Design review of a minibinder against EspC

The target was the excreted virulence factor EspC (Type VII ESX diderm).

Target sequence: MGDYFRVEVDDLDRLLQQLKQSQEDLRSALNSMRDTGPKTTGSKTLDHACDEFHDSWDDAIKKIADGTAQLEEGLKATRKGYAETEDAIRDAFKGASA

Starting binder sequence: MKKILKFLLKYIAKFKKMAKELGLSSDVTDSLTKLRDAVLEELKKGGEDDDDDEEIKELKEMFKELE

A model of the two together, with the target as the first chain:
Amino acid sequence: MGDYFRVEVDDLDRLLQQLKQSQEDLRSALNSMRDTGPKTTGSKTLDHACDEFHDSWDDAIKKIADGTAQLEEGLKATRKGYAETEDAIRDAFKGASA
Amino acid sequence: MKKILKFLLKYIAKFKKMAKELGLSSDVTDSLTKLRDAVLEELKKGGEDDDDDEEIKELKEMFKELE
């Protein structure tokens, strides 16, 4: 039971870290694109597509950040509850060593 | 223009990979597709006469990978 729970929580933590990495990569890429790119491409069509892209993906990054934060808080609460359950089980067996 | 197109294609590739990994909705990926199409149109304007240009070949290869 503890091993299966720990494995599943570890899998969720790995997913969380992947989401955090993806969020950071997206944000960094979008910022880098804005910061290192020209103010205009010389093409109205490209400029419009770039503006629309930036607006759309800035919103997407915020939504991912919100979801990641919710997942992270949920995982923290799950780990805290699991640790408290393990301590209770350990205390139940404490008399064997005392 | 070629530098700008290469710059944009590098970011398009990066965002396409991330969108696929995250399963992002068509609303988000639509702006990526529109940007890719705009880059293709600019490449067509400048690339027809430069078949032996290594930068044009690189841009075309990057486009194929975005397929």

All structures and binding effects described here are computed estimates, and only experiments could confirm them.

The first variant changed binder isoleucine 4 to phenylalanine, phenylalanine 15 to tryptophan and leucine 35 to methionine, and was computed to be strongly unfavorable. No reliable complex emerged. In the parent, here the starting design, Ile4 lay against target Pro38 and Thr41, Phe15 against target Leu26, Ala29, Leu30, Phe53 and Trp57, and Leu35 against target Ala49, Cys50 and Phe53. All three replacements were hydrophobic, which suggested that shape mattered as well as greasiness.

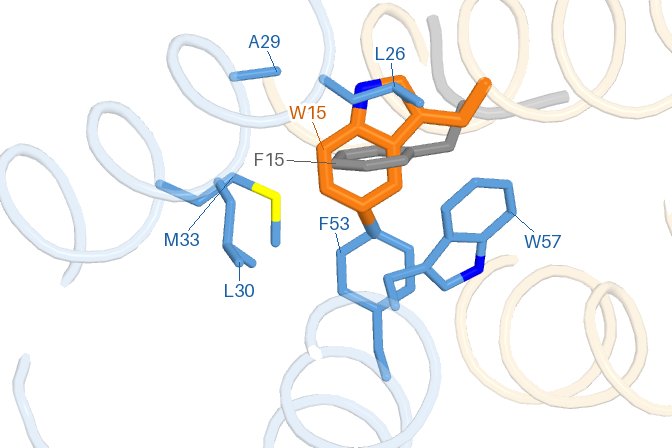
Phenylalanine 15 to tryptophan, with the old side chain gray, the new one orange, and target residues including Leu26, Phe53 and Trp57 blue. Each close-up shows one of several predicted models, with close polar atoms joined by dashes; the text counts only contacts that most of the models share.

Changing phenylalanine 7 to leucine, aspartate 27 to asparagine and leucine 35 to aspartate was computed to be highly unfavorable, and left the binding mode uncertain. The binder's Phe7 had covered target Met33, Thr36 and Gly37, while its Asp27 had no stable contact. Aspartate at 35 would put a charge against nonpolar target Ala49, Cys50 and Phe53, a plausible liability because burying it means stripping away water.

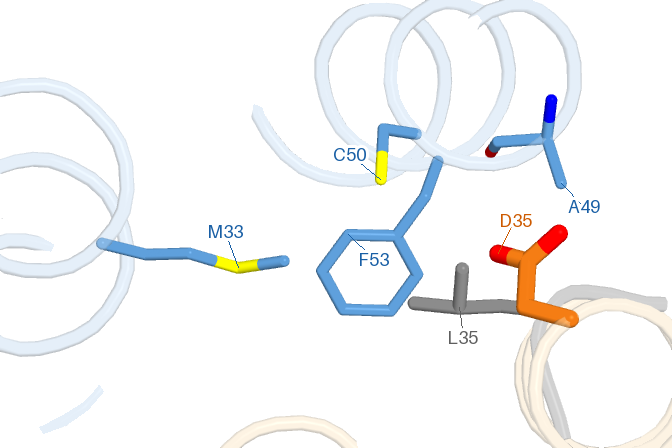
Leucine 35 to aspartate, overlaid on the parent's pose near target Ala49, Cys50 and Phe53.

A large unfavorable effect was computed for phenylalanine 15 to methionine, lysine 34 to alanine and valine 39 to isoleucine. The binder could not be placed with confidence. Methionine lacked the flat ring of Phe15, and alanine could not keep Lys34's salt bridge to target Glu52. Binder Val39 had only grazed target Leu46, so the other two substitutions were likelier causes.

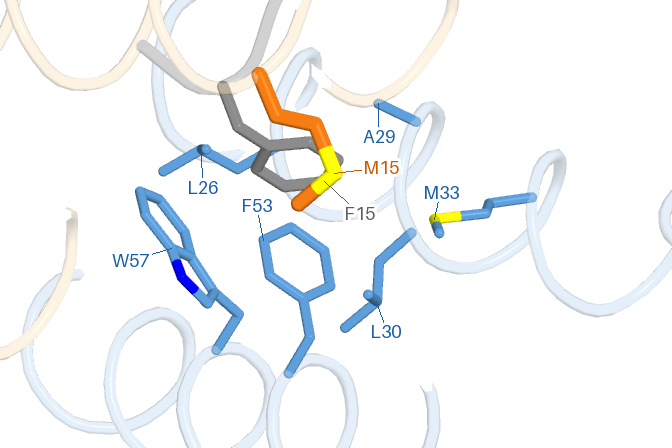
Phenylalanine 15 to methionine, overlaid on the parent's pose near target Leu26, Phe53 and Trp57.

The variant with phenylalanine 15 to proline, glutamate 21 to arginine and leucine 32 to proline was computed to be very unfavorable, with no dependable pose. Binder Glu21 had made no lasting contact, but Phe15 and Leu32 had both rested on target Phe53 and Trp57. Proline lacks the backbone hydrogen that a helix needs, so placing one inside each contacting helix probably harmed the fold as well as the packing.

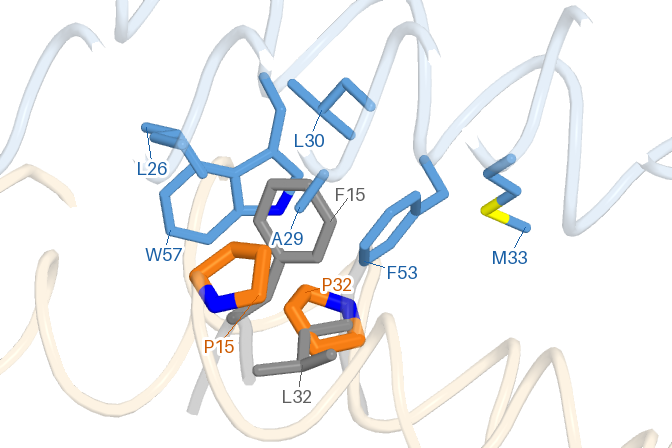
Phenylalanine 15 to proline and leucine 32 to proline, with target Leu26, Phe53 and Trp57.

Phenylalanine 7 to leucine, leucine 24 to glutamate and lysine 34 to arginine were together computed to be markedly unfavorable. The complex was again unresolved. Arginine preserved the charge that had paired with target Glu52, but glutamate put a charge where the binder's loop had leaned on target Trp57. Leucine at 7 may also have covered target Met33, Thr36 and Gly37 less well than a ring.

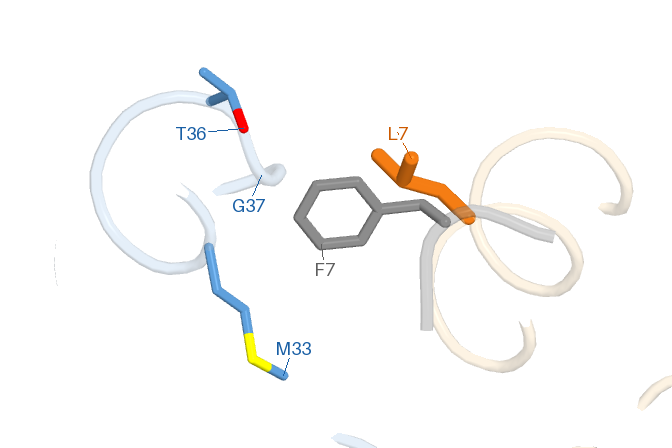
Phenylalanine 7 to leucine, overlaid on the parent's pose beside target Met33, Thr36 and Gly37.

Combining isoleucine 4 to glutamate, aspartate 27 to glutamine and leucine 35 to tyrosine was computed to be strongly unfavorable and gave no trustworthy pose. Glutamate was a poor chemical match for Ile4's place on target Pro38 and Thr41. Tyrosine may have been too large for the space Leu35 had filled beside target Ala49, Cys50 and Phe53.

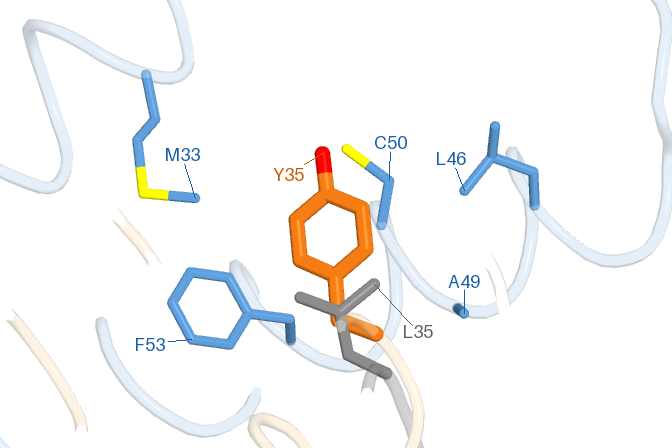
Leucine 35 to tyrosine, with target Leu46, Ala49, Cys50 and Phe53.

For methionine 1 to phenylalanine, tyrosine 11 to glutamate and glutamate 21 to aspartate, the computed effect was heavily unfavorable, and no clear docking arrangement remained. Binder positions 1 and 21 had contributed little or no contact. Tyr11, however, had hydrogen-bonded to target Ser32 and packed against both it and Met33, making the loss of that ring the likeliest explanation.

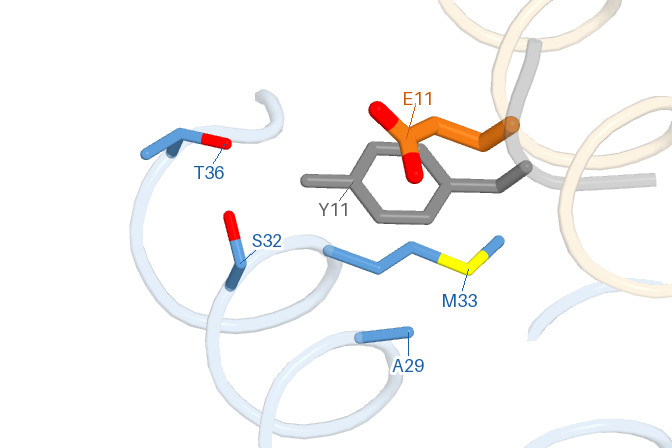
Tyrosine 11 to glutamate, overlaid on the parent's pose near target Ser32 and Met33.

Changing glycine 46 to alanine, glycine 47 to alanine and glutamate 61 to lysine was computed to be favorable, and this variant became the parent. None of these binder positions held a stable target contact before or after, so contacts did not explain the gain. Alanine favors a helix more than glycine does and may have steadied the end of the second helix. Lysine in the third helix may have eased repulsion in an acidic part of the binder.

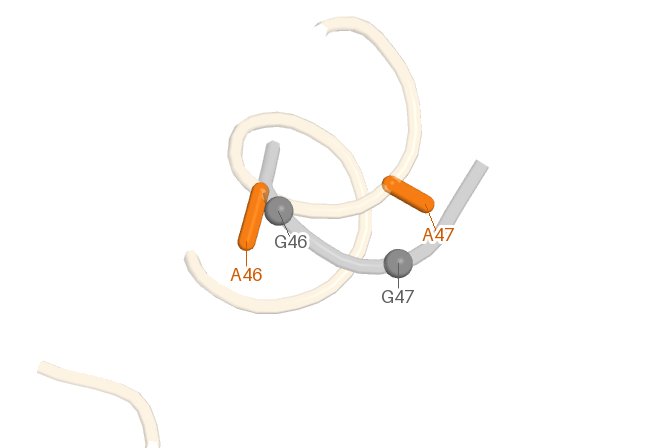
Glycine 46 to alanine and glycine 47 to alanine, with no target residue near enough to draw.

Tyrosine 11 to phenylalanine, lysine 14 to arginine and phenylalanine 15 to glutamine were computed to be very unfavorable as a set. The binder shifted on the target. Gln15 hydrogen-bonded to target Ser22 in place of Phe15's broad hydrophobic packing, and Phe11, with no hydroxyl for target Ser32, moved onto Leu26 and Phe53. Arg14 did not keep Lys14's contact with target Ala29, and binder Met18 and Leu22 left target Leu26. The new polar contact apparently could not repay these losses.

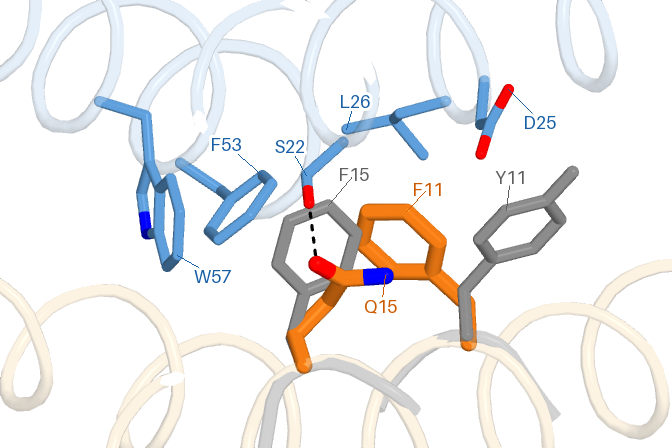
Phenylalanine 15 to glutamine and tyrosine 11 to phenylalanine, with the parent overlaid on the new pose near target Ser22, Leu26 and Phe53.

A variant carrying phenylalanine 15 to tyrosine, serine 31 to threonine and glutamate 42 to aspartate was computed to be highly unfavorable, with no credible pose. These modest changes all fell on contact residues. Tyrosine added a hydroxyl at a nonpolar site, and threonine added a branch where Ser31 had fitted against target Phe53 and hydrogen-bonded to Ser56 and Trp57. Aspartate shortened the side chain that had reached target Ser43. Any of these could have disturbed a close fit.

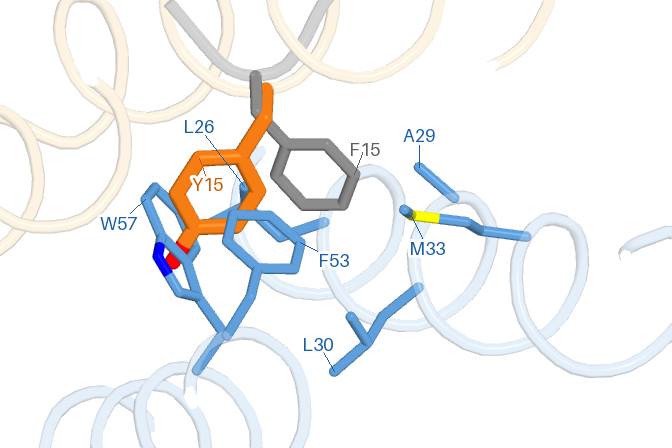
Phenylalanine 15 to tyrosine, overlaid on the parent's pose near target Leu26, Leu30, Phe53 and Trp57.

The computed result of phenylalanine 7 to aspartate, leucine 32 to isoleucine and glutamate 42 to tryptophan was strongly unfavorable. The binder's position was left undetermined. Aspartate replaced the ring over target Met33 with a small charged group, isoleucine reshaped the contact with target Phe53, and tryptophan put bulk where glutamate had hydrogen-bonded to target Ser43. Their separate costs could not be distinguished.

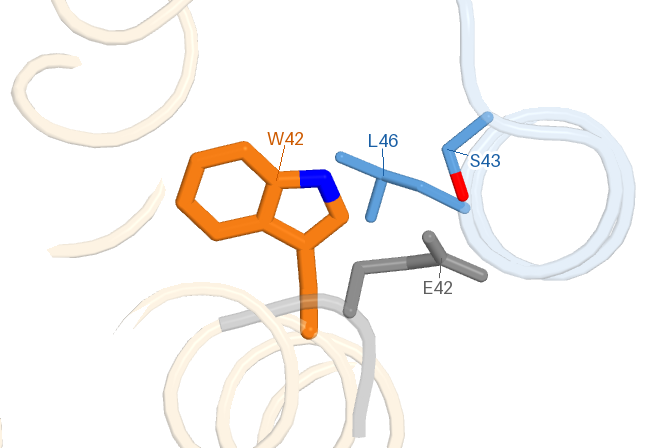
Glutamate 42 to tryptophan, beside target Ser43 and Leu46.

Isoleucine 4 to arginine, phenylalanine 15 to histidine and aspartate 52 to asparagine were computed to be markedly unfavorable. In a displaced pose, Arg4 met target Met33 instead of Pro38 and Thr41. His15 kept target Phe53 and Trp57 but exchanged Leu26, Ala29 and Leu30 for packing and a hydrogen bond at Ser22. Binder Phe7 left target Thr36 and Gly37, Tyr11 lost its hydrogen bond to target Ser32, and binder position 52 stayed out of contact. As with glutamine, a polar residue at 15 seemed unable to anchor the first helix in place.

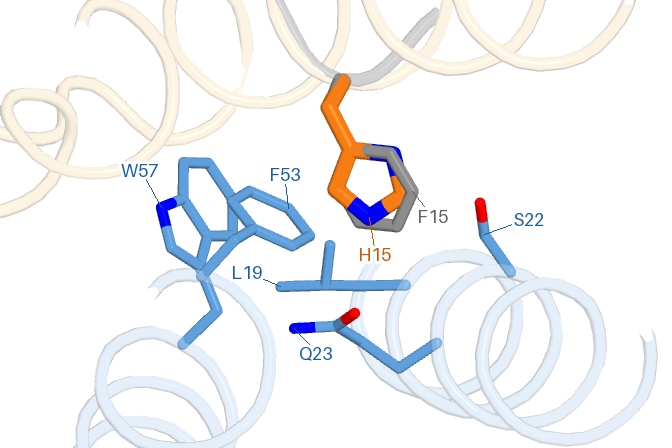
Phenylalanine 15 to histidine, with the parent overlaid on the new pose near target Ser22, Phe53 and Trp57.

Changing leucine 24 to methionine, serine 26 to glycine and valine 28 to proline was computed to be favorable, and all three were carried forward in a new parent. Met24 kept leucine's contact with target Trp57 and also reached Ile64. Pro28 retained valine's packing on target Trp57 and Ala60 and its backbone hydrogen bond to Trp57, while binder position 26 still made no stable contact. The gain came although binder Ser31 lost its hydrogen bond to target Ser56 and Glu42 its packing on target Leu46. Methionine's reach may have helped, as may a flexible glycine in the loop and a proline near the start of a helix, where it is usually tolerated.

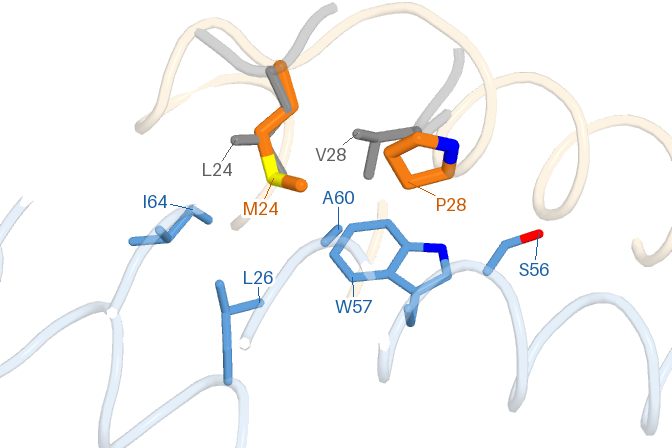
Valine 28 to proline and leucine 24 to methionine, with target Trp57, Ala60 and Ile64.

Threonine 33 to isoleucine, glutamate 55 to methionine and lysine 60 to glutamate were computed to be roughly neutral, and were not kept. These positions in the binder's second and third helices made no lasting target contact in either design, consistent with their tolerating changes in charge and polarity.

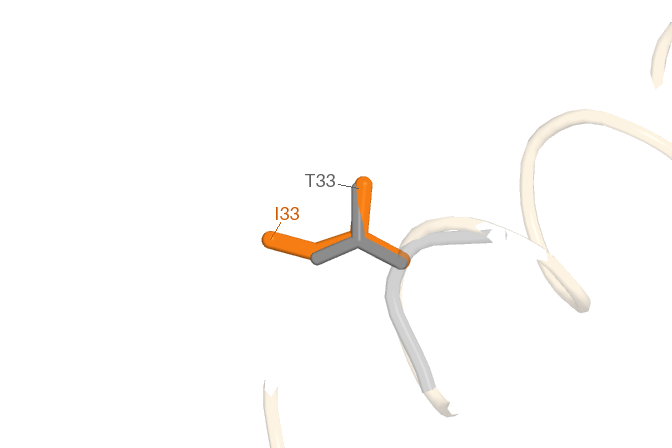
Threonine 33 to isoleucine, with no target residue near enough to draw.

The combination of leucine 5 to glutamine, phenylalanine 7 to tyrosine and aspartate 27 to proline was computed to be very unfavorable. Tyr7 kept the packing on target Met33, Thr36 and Gly37 and added hydrogen bonds to the backbone of Met33 and Gly37. Gln5 lost a glancing contact with target Leu46, and Pro27 brushed target Ser56 as aspartate had. These contacts did not explain so large a loss, though adjacent prolines at binder positions 27 and 28 may have strained the backbone.

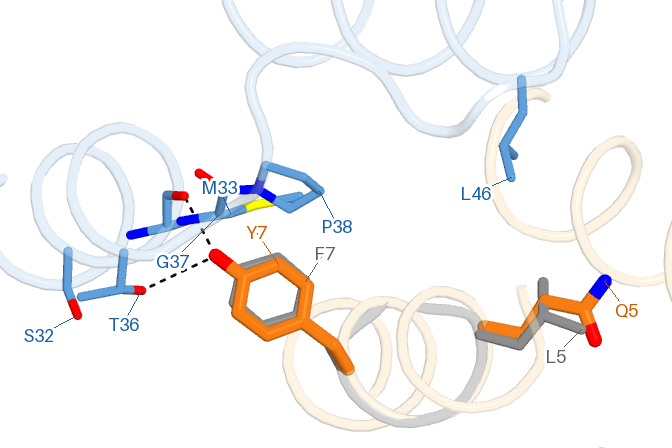
Phenylalanine 7 to tyrosine and leucine 5 to glutamine, with target Met33, Thr36, Gly37 and Leu46.

With methionine 18 to histidine, glutamate 21 to arginine and leucine 32 to phenylalanine, the computed effect was strongly unfavorable. Met18 had lain on target Asp25 and Leu26, whereas His18 met target Gln18 and Leu19. Binder Leu22 also moved from target Leu26 to Leu19, and Arg21 grazed target Leu15. Phe32 still touched target Phe53, so the loss of packing around target Leu26 was the more visible liability.

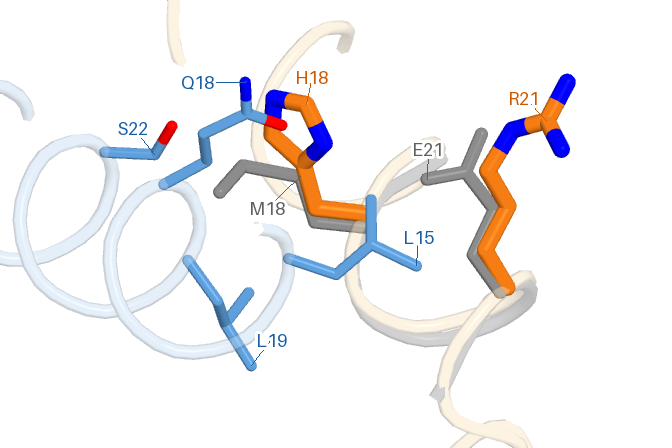
Methionine 18 to histidine and glutamate 21 to arginine, with the parent overlaid on the new pose near target Leu15, Gln18, Leu19 and Ser22.

Methionine 1 to leucine, leucine 8 to lysine and methionine 18 to valine were computed to be highly unfavorable. Lys8 kept target Cys50 but traded Leu46 for packing and a hydrogen bond to the backbone of Met33. Val18 held target Leu26 without reaching Asp25, and Leu1 only skimmed target Thr41. Binder Tyr11 lost its hydrogen bond to target Ser32 and Phe7 its contact with target Gly37, although a few contacts formed elsewhere. Bringing lysine's charge into a hydrophobic patch was a likely cost.

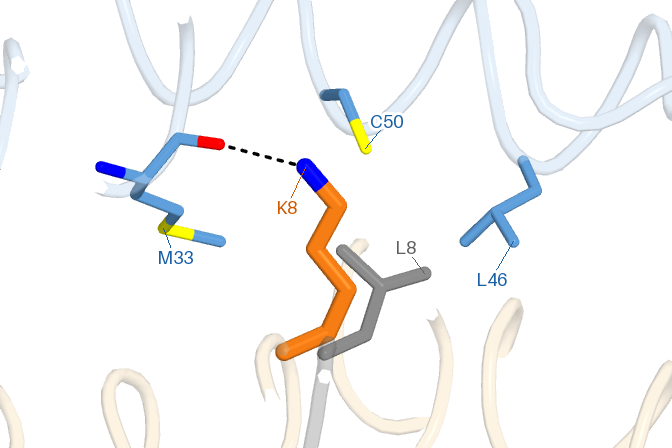
Leucine 8 to lysine, with target Met33, Leu46 and Cys50.

Changing methionine 18 to leucine, leucine 35 to phenylalanine and glutamate 42 to tyrosine was computed to be heavily unfavorable, and yielded no reliable complex. The substitutions altered the binder's contacts with target Asp25 and Leu26, with Ala49, Cys50 and Phe53, and with Ser43, respectively. Like the other replacements at 35, phenylalanine may have lacked the particular fit that leucine offered.

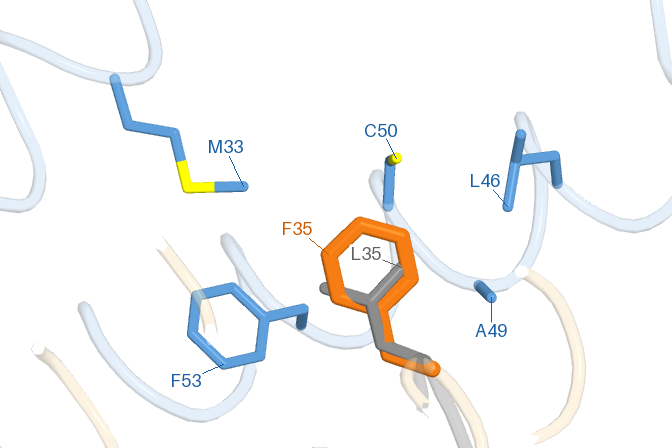
Leucine 35 to phenylalanine, overlaid on the parent's pose near target Ala49, Cys50 and Phe53.

The best design combined leucine 24 to methionine, serine 26 to glycine, valine 28 to proline, glycine 46 to alanine, glycine 47 to alanine and glutamate 61 to lysine. It was computed to be far more favorable than the starting binder, with a confidently predicted interface.

Final binder sequence: MKKILKFLLKYIAKFKKMAKELGMSGDPTDSLTKLRDAVLEELKKAAEDDDDDEEIKELKKMFKELE

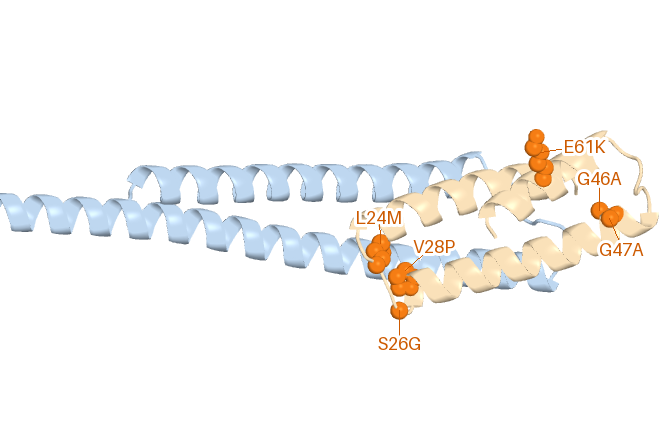
The final complex, with the target pale blue, the binder pale orange, and side chains that differ from the start as orange spheres.

Because substitutions always came in groups, preferences at single positions remained inferences. The predictions favored a closely fitted hydrophobic face built around binder Phe15, on target Leu26, Ala29, Leu30, Phe53 and Trp57, and binder Leu35, on target Ala49, Cys50 and Phe53. Every variant that replaced either was computed to be much less favorable. Along the first helix, they favored rings at Phe7 and Tyr11 over target Met33, with nonpolar Ile4 at target Pro38, Leu8 at target Leu46 and Cys50, and Met18 and Leu22 at target Leu26. Binder Met24 and Pro28 supplied nonpolar cover for target Trp57, Ala60 and Ile64, and Leu32 for target Phe53.

The favored polar contacts paired binder Tyr11 with target Ser32, a small Ser31 with target Trp57, a positive Lys34 with target Glu52, and Glu42 with target Ser43. The predictions argued against charges or extra bulk in the hydrophobic face, prolines in mid-helix, and trading packing for new hydrogen bonds. They favored leaving the central side chains intact and refining the loop, the helix ends and the edge of the interface near target Trp57 and Ile64.